# Nanobody edits against a Comamonas kerstersii fimbrial-type adhesion domain

The target was the fimbrial-type adhesion domain-containing protein of Comamonas kerstersii.

Target sequence: MLPSVAQSDLAGGVGNTAGETKFTIEVTGCTPSQTAESFKTVFSAVGPVTTNGNLDNTSANGATGVSLQLFDDAANQAMPLSNGPAEASPFTLEANSSSTSATYTVRYYSESTAPTVGPVSGAVMYAVRYE

Starting nanobody (numbered sequentially, like the target): DVQLVESGGGSVQAGGSLRLSCAASGRTFSILIFAWFRQAPGKEREFVVAISRFTGSTSYADSVKGRFTISVDNAKDTVYLQMNSLKPEDTAVYYCAAVAAGPHGLKTVDYWGLGTQVTVSS

In silico complex, binder last:
Amino acid sequence: MLPSVAQSDLAGGVGNTAGETKFTIEVTGCTPSQTAESFKTVFSAVGPVTTNGNLDNTSANGATGVSLQLFDDAANQAMPLSNGPAEASPFTLEANSSSTSATYTVRYYSESTAPTVGPVSGAVMYAVRYE
Amino acid sequence: DVQLVESGGGSVQAGGSLRLSCAASGRTFSILIFAWFRQAPGKEREFVVAISRFTGSTSYADSVKGRFTISVDNAKDTVYLQMNSLKPEDTAVYYCAAVAAGPHGLKTVDYWGLGTQVTVSS
Repeated sequence: MLPSVAQSDLAGGVGNTAGETKFTIEVTGCTPSQTAESFKTVFSAVGPVTTNGNLDNTSANGATGVSLQLFDDAANQAMPLSNGPAEASPFTLEANSSSTSATYTVRYYSESTAPTVGPVSGAVMYAVRYE
Repeated sequence: DVQLVESGGGSVQAGGSLRLSCAASGRTFSILIFAWFRQAPGKEREFVVAISRFTGSTSYADSVKGRFTISVDNAKDTVYLQMNSLKPEDTAVYYCAAVAAGPHGLKTVDYWGLGTQVTVSS
């Protein structure tokens, strides 16, 4: 899913990012209405979270010092998970529509000055709420 | 595929303890993470705790830290949730969840159990 990146893209400091990859959450089968509806996505970590609020790496024999960070493109902000679920920016089901979607970004994040090479995995659960 | 079966739910008075079990069967070698979620009446399903099989790292929701402990017996493919100092607000259906290996990157829960009821009376 995320592209491979060079160790050098993340080395040299905490907080470097790379491999930005969009993902989409689709909401289908909605009952159309005469008015637009507002939704928000709530993300919960499924697994360990780093002190920077990112999904810690769960891959066997994987990279060290690298995590996955959720990013809310609409708000231009990271979505830290260290204090429980993160609420993303609202998105809209247009009037008379039965489906909508929201797009977010996941990226590699350096948790150390010298991350190692290897695979990176992290997990979330999401729920979509009416706002 | 993987099947998750919870057990150990029941009723207990506040301050009491319960131990939940979740037995995994099927292609369990692929599981990276075991987790527990809960859902109280009228509320959304919420994260409780998770454990990474390979690193042993755990993550607890703030509301349960210091009271709940997750553990895994990899030989039996069974995850446990020890719940101590139970409060009425812990009343919920508790679900076992698993995240399986696959393409690396961002993952979601692949398998859910059917849940076990925990009721804490005051």

All structures and outcomes here were predicted by computation, and none was measured experimentally.

## 1. Leu32Thr

Against the target, the Leu32Thr form was predicted to perform worse than the baseline, the starting nanobody. Leu32, in CDR1, only grazed target Thr58, and threonine made no steady contact. The shorter, more polar side chain may have given up a little nonpolar cover. Leucine stayed.

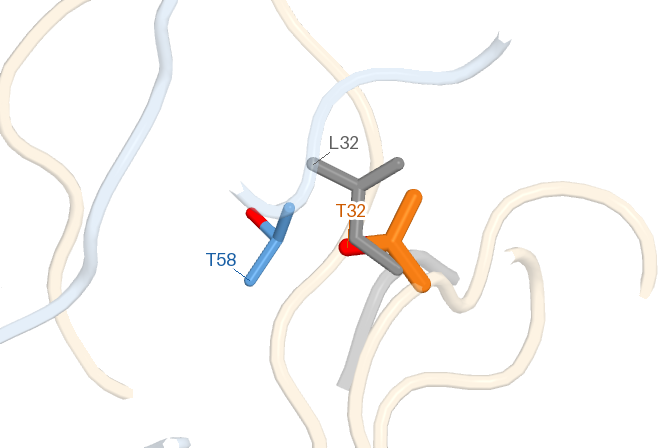
Leu32Thr beside target Thr58, with the old side chain gray, the new one orange and target residues blue. Throughout, dashed lines are the polar contacts of just the one model drawn; some don't hold up in repeat predictions, and the text doesn't count them.

## 2. Leu32Phe

The Leu32Phe mutant was predicted to bind less avidly than the baseline. It could not be placed confidently on the target, so no contacts explained the drop. The rigid ring may have fitted poorly where leucine had just reached target Thr58. The edit was dropped.

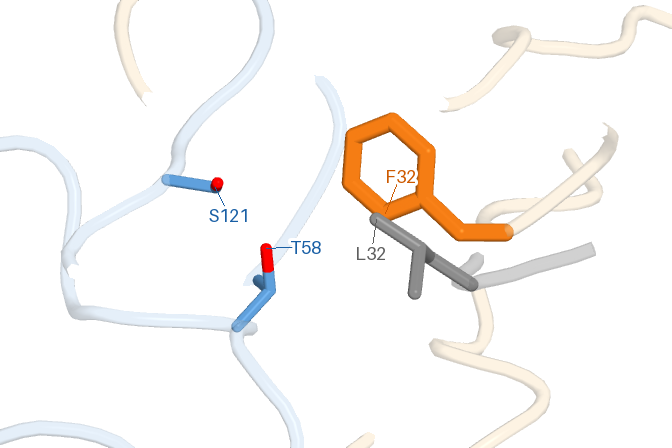
Leu32Phe with target Thr58 and Ser121.

## 3. Ile33Val

For Ile33Val, predicted binding was down. Ile33 in CDR1 lay against target Val46 and Thr58, whereas valine, a carbon shorter, reached only Thr58. Binder Ser59 also lost its hydrogen bond to the target Gly47 backbone. Isoleucine's extra reach apparently helped seat the binder on this loop, and it was retained.

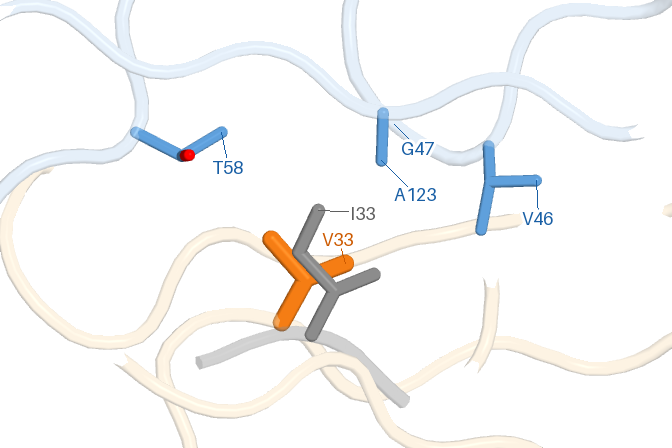
Ile33Val with target Val46, Gly47, Thr58 and Ala123.

## 4. Phe54Arg + Lys107Ile + Thr108Asp

The modeled complex suggested that Phe54Arg + Lys107Ile + Thr108Asp loosened binding relative to the baseline. Phe54 in CDR2 had rested on target Ala60. In CDR3, Lys107 had paired its backbone with target Gly122 and Val124 and touched Ala123, while Thr108 skimmed Val124. New charges beside nonpolar residues may have been unfavorable, but the pose was uncertain and no edit could be singled out. None was kept.

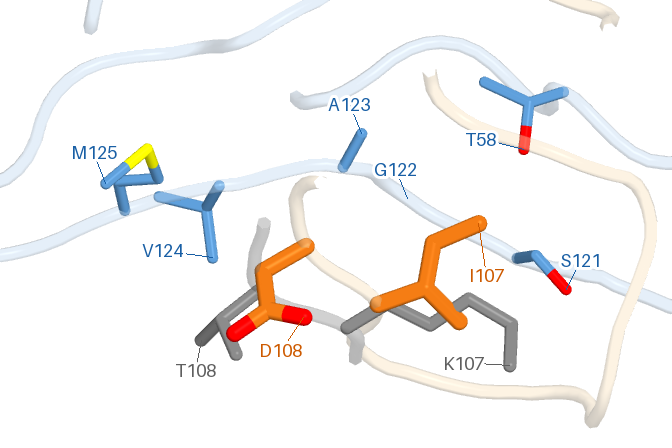
Lys107Ile and Thr108Asp with target Thr58 and Ser121 through Met125.

## 5. Ala50Ile + Leu106Tyr

The Ala50Ile + Leu106Tyr form was predicted to perform far worse than the baseline. Ala50 in CDR2 had sat against target Gly47, and Leu106 in CDR3 had occupied a hydrophobic pocket formed by target Phe23, Leu70, Val106 and Val124. No reliable pose emerged. Either larger side chain could have caused crowding, and burying a tyrosine hydroxyl could have added a cost. Both edits were discarded.

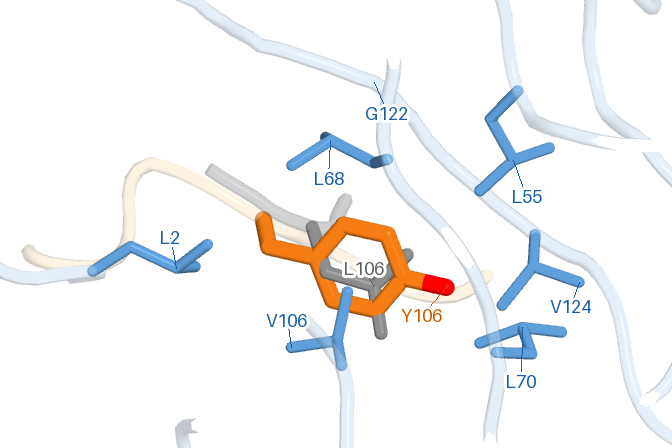
Leu106Tyr with target Leu2, Leu55, Leu68, Leu70, Val106, Gly122 and Val124.

## 6. Gly105Leu + Lys107Trp

The Gly105Leu + Lys107Trp mutant was expected to bind far less avidly than the baseline. Gly105 had made backbone hydrogen bonds with target Val120 and Gly122, and Lys107 had continued this sheet-like pairing to Val124. The mutant's placement was uncertain. Added bulk plausibly kept CDR3 from lying along the target strand, though the two effects could not be separated. The baseline stood.

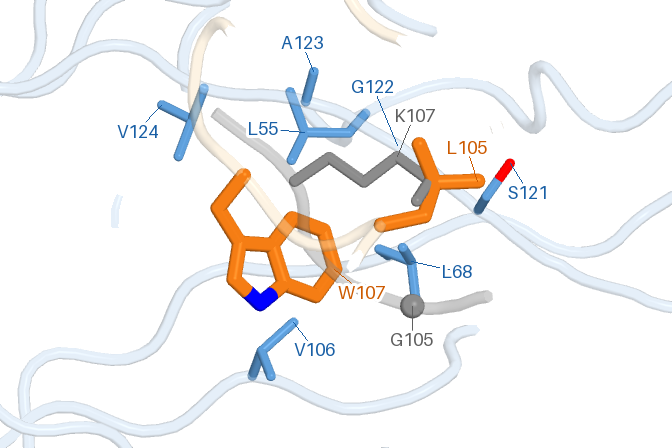
Gly105Leu and Lys107Trp with target Leu55, Leu68, Val106 and Ser121 through Val124.

## 7. His104Ser

For His104Ser, predicted binding was up. His104 in CDR3 had touched target Pro119 and hydrogen-bonded to Ser121. Serine instead lay against target Val120, bonded to its backbone, and paired its own backbone with target Leu2. Binder Lys107 also gained contact with target Ser121. The smaller residue probably let the loop settle closer, and this mutant became the baseline.

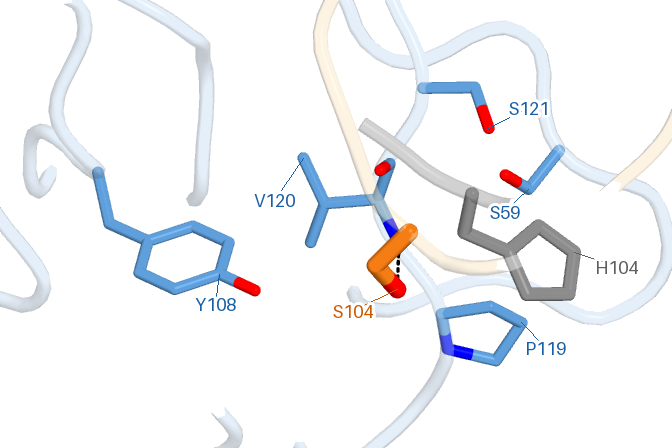
His104Ser with target Ser59, Tyr108, Pro119, Val120 and Ser121.

## 8. Leu32Ile

Modeling suggested that Leu32Ile weakened binding relative to the baseline. Leucine had brushed target Thr58, Ser59, Ala60 and Ser121. Isoleucine pressed more firmly on Thr58, but binder Ser52 lost contact with that residue and binder Ser59 stopped packing against target Gly47. The local gain seemed to come at CDR2's expense, and leucine remained.

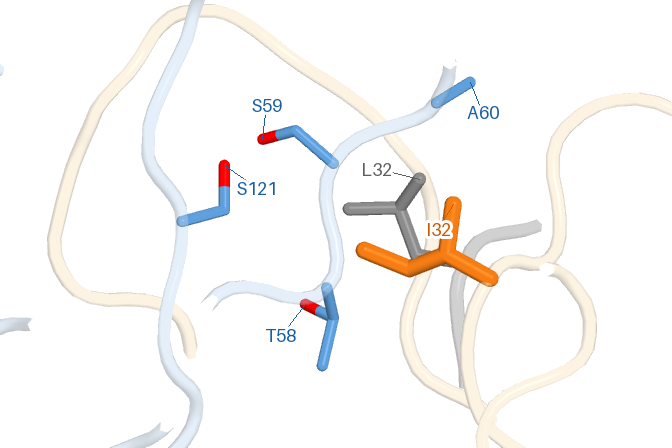
Leu32Ile with target Thr58, Ser59, Ala60 and Ser121.

## 9. Ser59Arg

The Ser59Arg form was predicted to outperform the baseline. Serine, in CDR2, had reached only target Gly47. Arginine hydrogen-bonded to the backbones of target Ala45 and Gly47 and lay against both, along with Pro48 and Val49. Its length and multiple donors likely suited this run of backbone carbonyls.

Elsewhere, binder Ser52 gained contact with target Pro48, Val109 reached target Met125, and Thr108 bonded to the target Val124 backbone. Binder Ile33 and Lys107 lost contact with target Val46 and Ala123, respectively. Arg59 was carried forward.

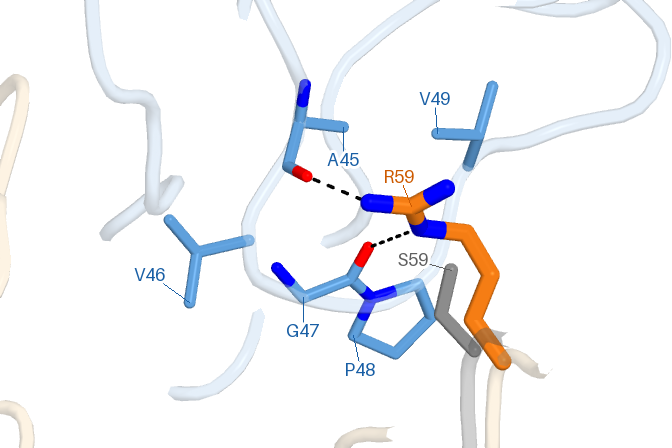
Ser59Arg with target Ala45 through Val49.

## 10. Gly102Ser

The Gly102Ser mutant was expected to bind much less avidly than the baseline. Gly102 in CDR3 had hardly touched target Ser121, and serine made no lasting contact. However, binder Ser104 lost its packing against target Val120, as did Lys107 against target Ser121. Glycine may have allowed a backbone turn that positioned these neighbors. It was retained.

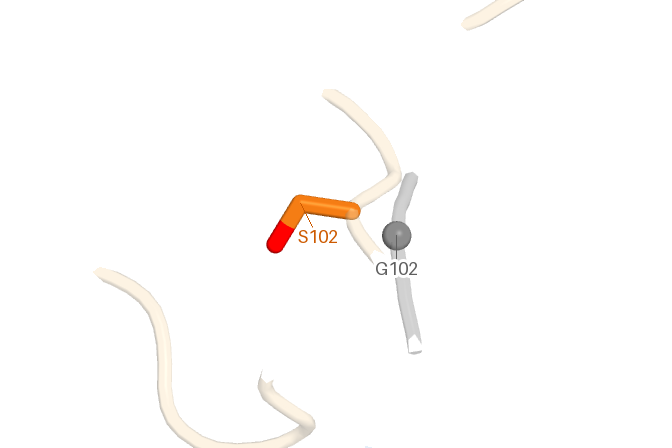
Gly102Ser, with no target residue close enough to draw.

## 11. Ser52Ala + Ser57Lys

For Ser52Ala + Ser57Lys, predicted binding rose. Both CDR2 serines had touched target Pro48, and both replacements kept that contact. Ala52 added packing against target Thr58, while Lys57 formed a salt bridge with target Asp56. Either the small nonpolar contact or the charge pair could have helped. Both edits entered the baseline.

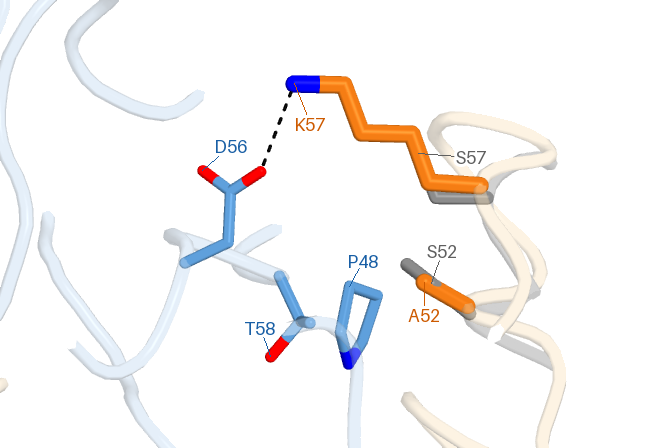
Ser52Ala and Ser57Lys with target Pro48, Asp56 and Thr58.

## 12. Ser104His

The model suggested that the reversion Ser104His loosened binding relative to the baseline. Histidine kept a hydrogen bond to the target Val120 backbone, but traded packing on Val120 for Pro119 and lost the backbone pairing with target Leu2. Binder Lys107 regained target Ala123, evidently without compensating. This supported the preference for serine seen in mutant 7, and Ser104 stayed.

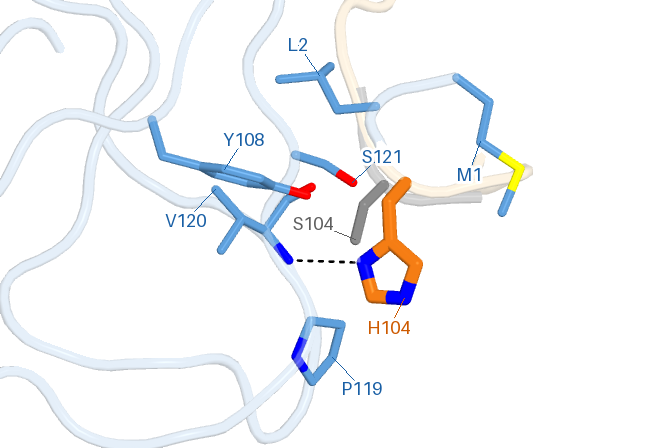
Ser104His with target Met1, Leu2, Tyr108 and Pro119 through Ser121.

## 13. Leu32Thr + Phe54His + Lys107His

The Leu32Thr + Phe54His + Lys107His form was predicted to perform better than the baseline. Thr32 only grazed target Thr58, and His54 took over phenylalanine's contact with target Ala60. His107 preserved the backbone pairing with target Gly122 and Val124 and the packing on Ser121, while adding a hydrogen bond to Ser121. Binder Arg59 lost its packing against target Gly47.

The new bond was a plausible contributor, but no edit was isolated here, and Leu32Thr alone had been unfavorable in the starting design. All three were carried forward.

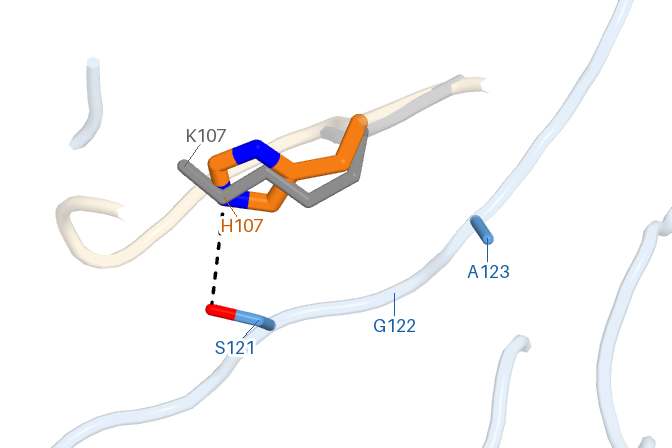
Lys107His with target Ser121, Gly122 and Ala123.

## 14. Ile33Val + Lys57Arg + Val99Tyr

The Ile33Val + Lys57Arg + Val99Tyr mutant was expected to bind far less avidly than the baseline. Val33 kept target Thr58 but lost Gly47, echoing its short reach in mutant 3. Arg57 preserved the contact with target Pro48 and the salt bridge to Asp56, against which it also packed. Tyr99 in CDR3 touched target Ala123, as valine had, and binder Thr108 lost its bond to the target Val124 backbone. The large ring may have nudged CDR3, but the blame could not be assigned. None was adopted.

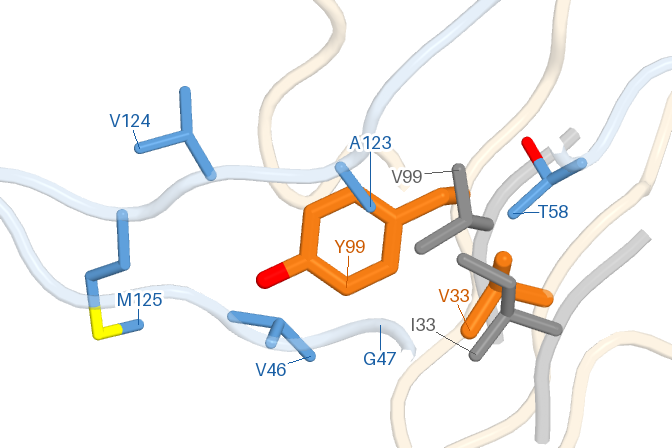
Ile33Val and Val99Tyr with target Val46, Gly47, Thr58 and Ala123 through Met125.

## 15. Leu106Phe

For Leu106Phe, predicted binding fell. Phenylalanine kept leucine's pocket contacts and also reached target Leu55 and Leu68. Binder Pro103 gained a backbone hydrogen bond to target Ser59, and Thr108 touched target Tyr126. However, binder Ser104 lost its pairing with target Leu2, Pro103 left target Met1, and framework Phe47 left target Val46. The ring apparently fitted only by shifting the surrounding interface, so leucine was kept.

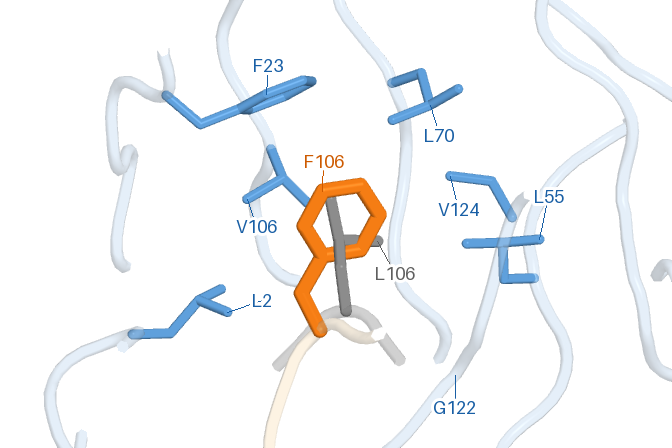
Leu106Phe with target Leu2, Phe23, Leu55, Leu70, Val106, Gly122 and Val124.

## 16. Thr58Ile + Gly105Lys + Leu106Asn

Modeling suggested that Thr58Ile + Gly105Lys + Leu106Asn greatly weakened binding relative to the baseline. None of the new residues held a steady contact. Binder Thr58 had only skimmed target Pro48, but the other changes gave up Gly105's strand pairing and Leu106's pocket packing. Binder Ser104 lost its bonds to target Leu2 and Val120, and His107 its bond to target Ser121. A polar amide at a hydrophobic pocket and a long side chain in place of glycine were both plausible causes. The baseline was unchanged.

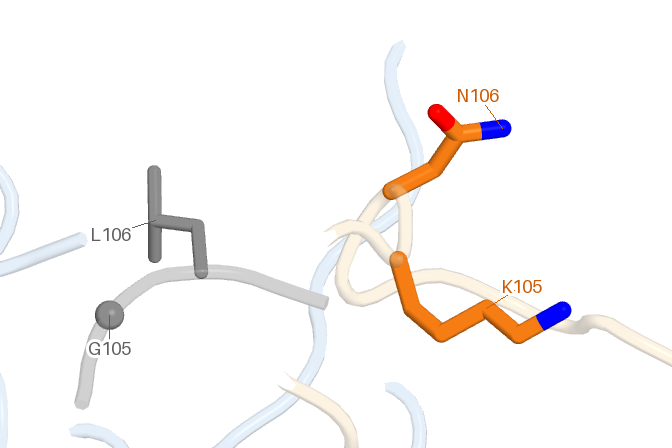
Gly105Lys and Leu106Asn, with the old binder laid onto the new pose and no target residue close enough to draw.

## 17. Thr58Tyr

The Thr58Tyr form was predicted to perform on a par with the baseline. Like threonine, tyrosine at this CDR2 position only brushed target Pro48, although binder Arg59 lost its packing there. The side chain probably lay too far out to matter much, and the edit was not kept.

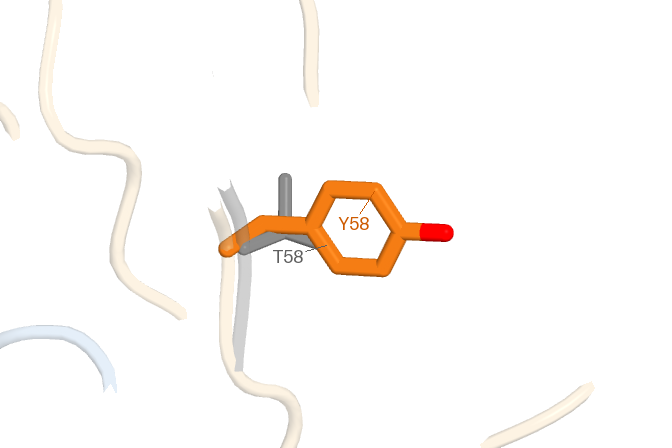
Thr58Tyr, with no target residue near enough to draw.

## The best design and what the target wants

Mutant 13 was the best overall and was predicted to bind far better than the start, with a confidently modeled interface. It carried Leu32Thr + Ser52Ala + Phe54His + Ser57Lys + Ser59Arg + His104Ser + Lys107His.

Final sequence: DVQLVESGGGSVQAGGSLRLSCAASGRTFSITIFAWFRQAPGKEREFVVAIARHTGKTRYADSVKGRFTISVDNAKDTVYLQMNSLKPEDTAVYYCAAVAAGPSGLHTVDYWGLGTQVTVSS

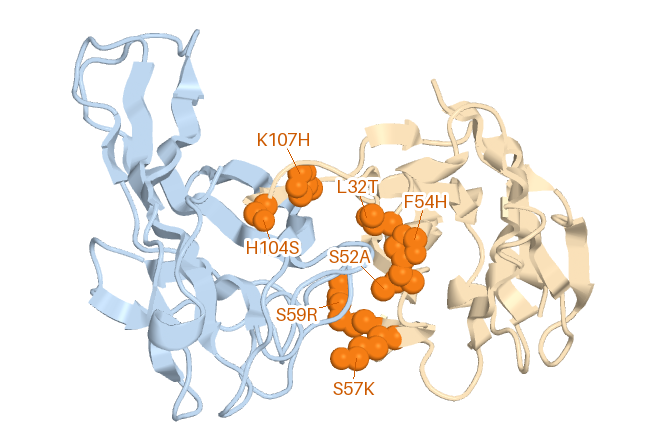
The final complex, with the target pale blue, the binder pale orange and side chains that differ from the start as orange spheres.

The predictions favored a CDR3 paired backbone to backbone with target Val120 through Val124. On the binder, this meant glycine at 102 and 105, a small serine at 104, and leucine at 106 in the pocket of target Phe23, Leu70, Val106 and Val124. His107 offered a hydrogen bond to target Ser121, though its benefit was never isolated.

Along target Ala45 through Val49, the predictions favored the long hydrogen-bond donor Arg59, with Ile33 packed nearby. Ala52 against target Pro48 and Thr58, and Lys57 opposite target Asp56, were favored as a pair. The framework contacts went untested: binder Phe37 and Phe47 rested on target Met125 and Val46, and Glu44 formed a salt bridge with target Arg129.

The predictions argued against shortening binder Ile33, replacing Gly102, or placing histidine at 104 or phenylalanine at 106. Larger residues at 105 and polar ones at 106 also looked unfavorable, although they appeared only in combinations. Extra contacts at one position tended not to pay when neighboring residues lost theirs.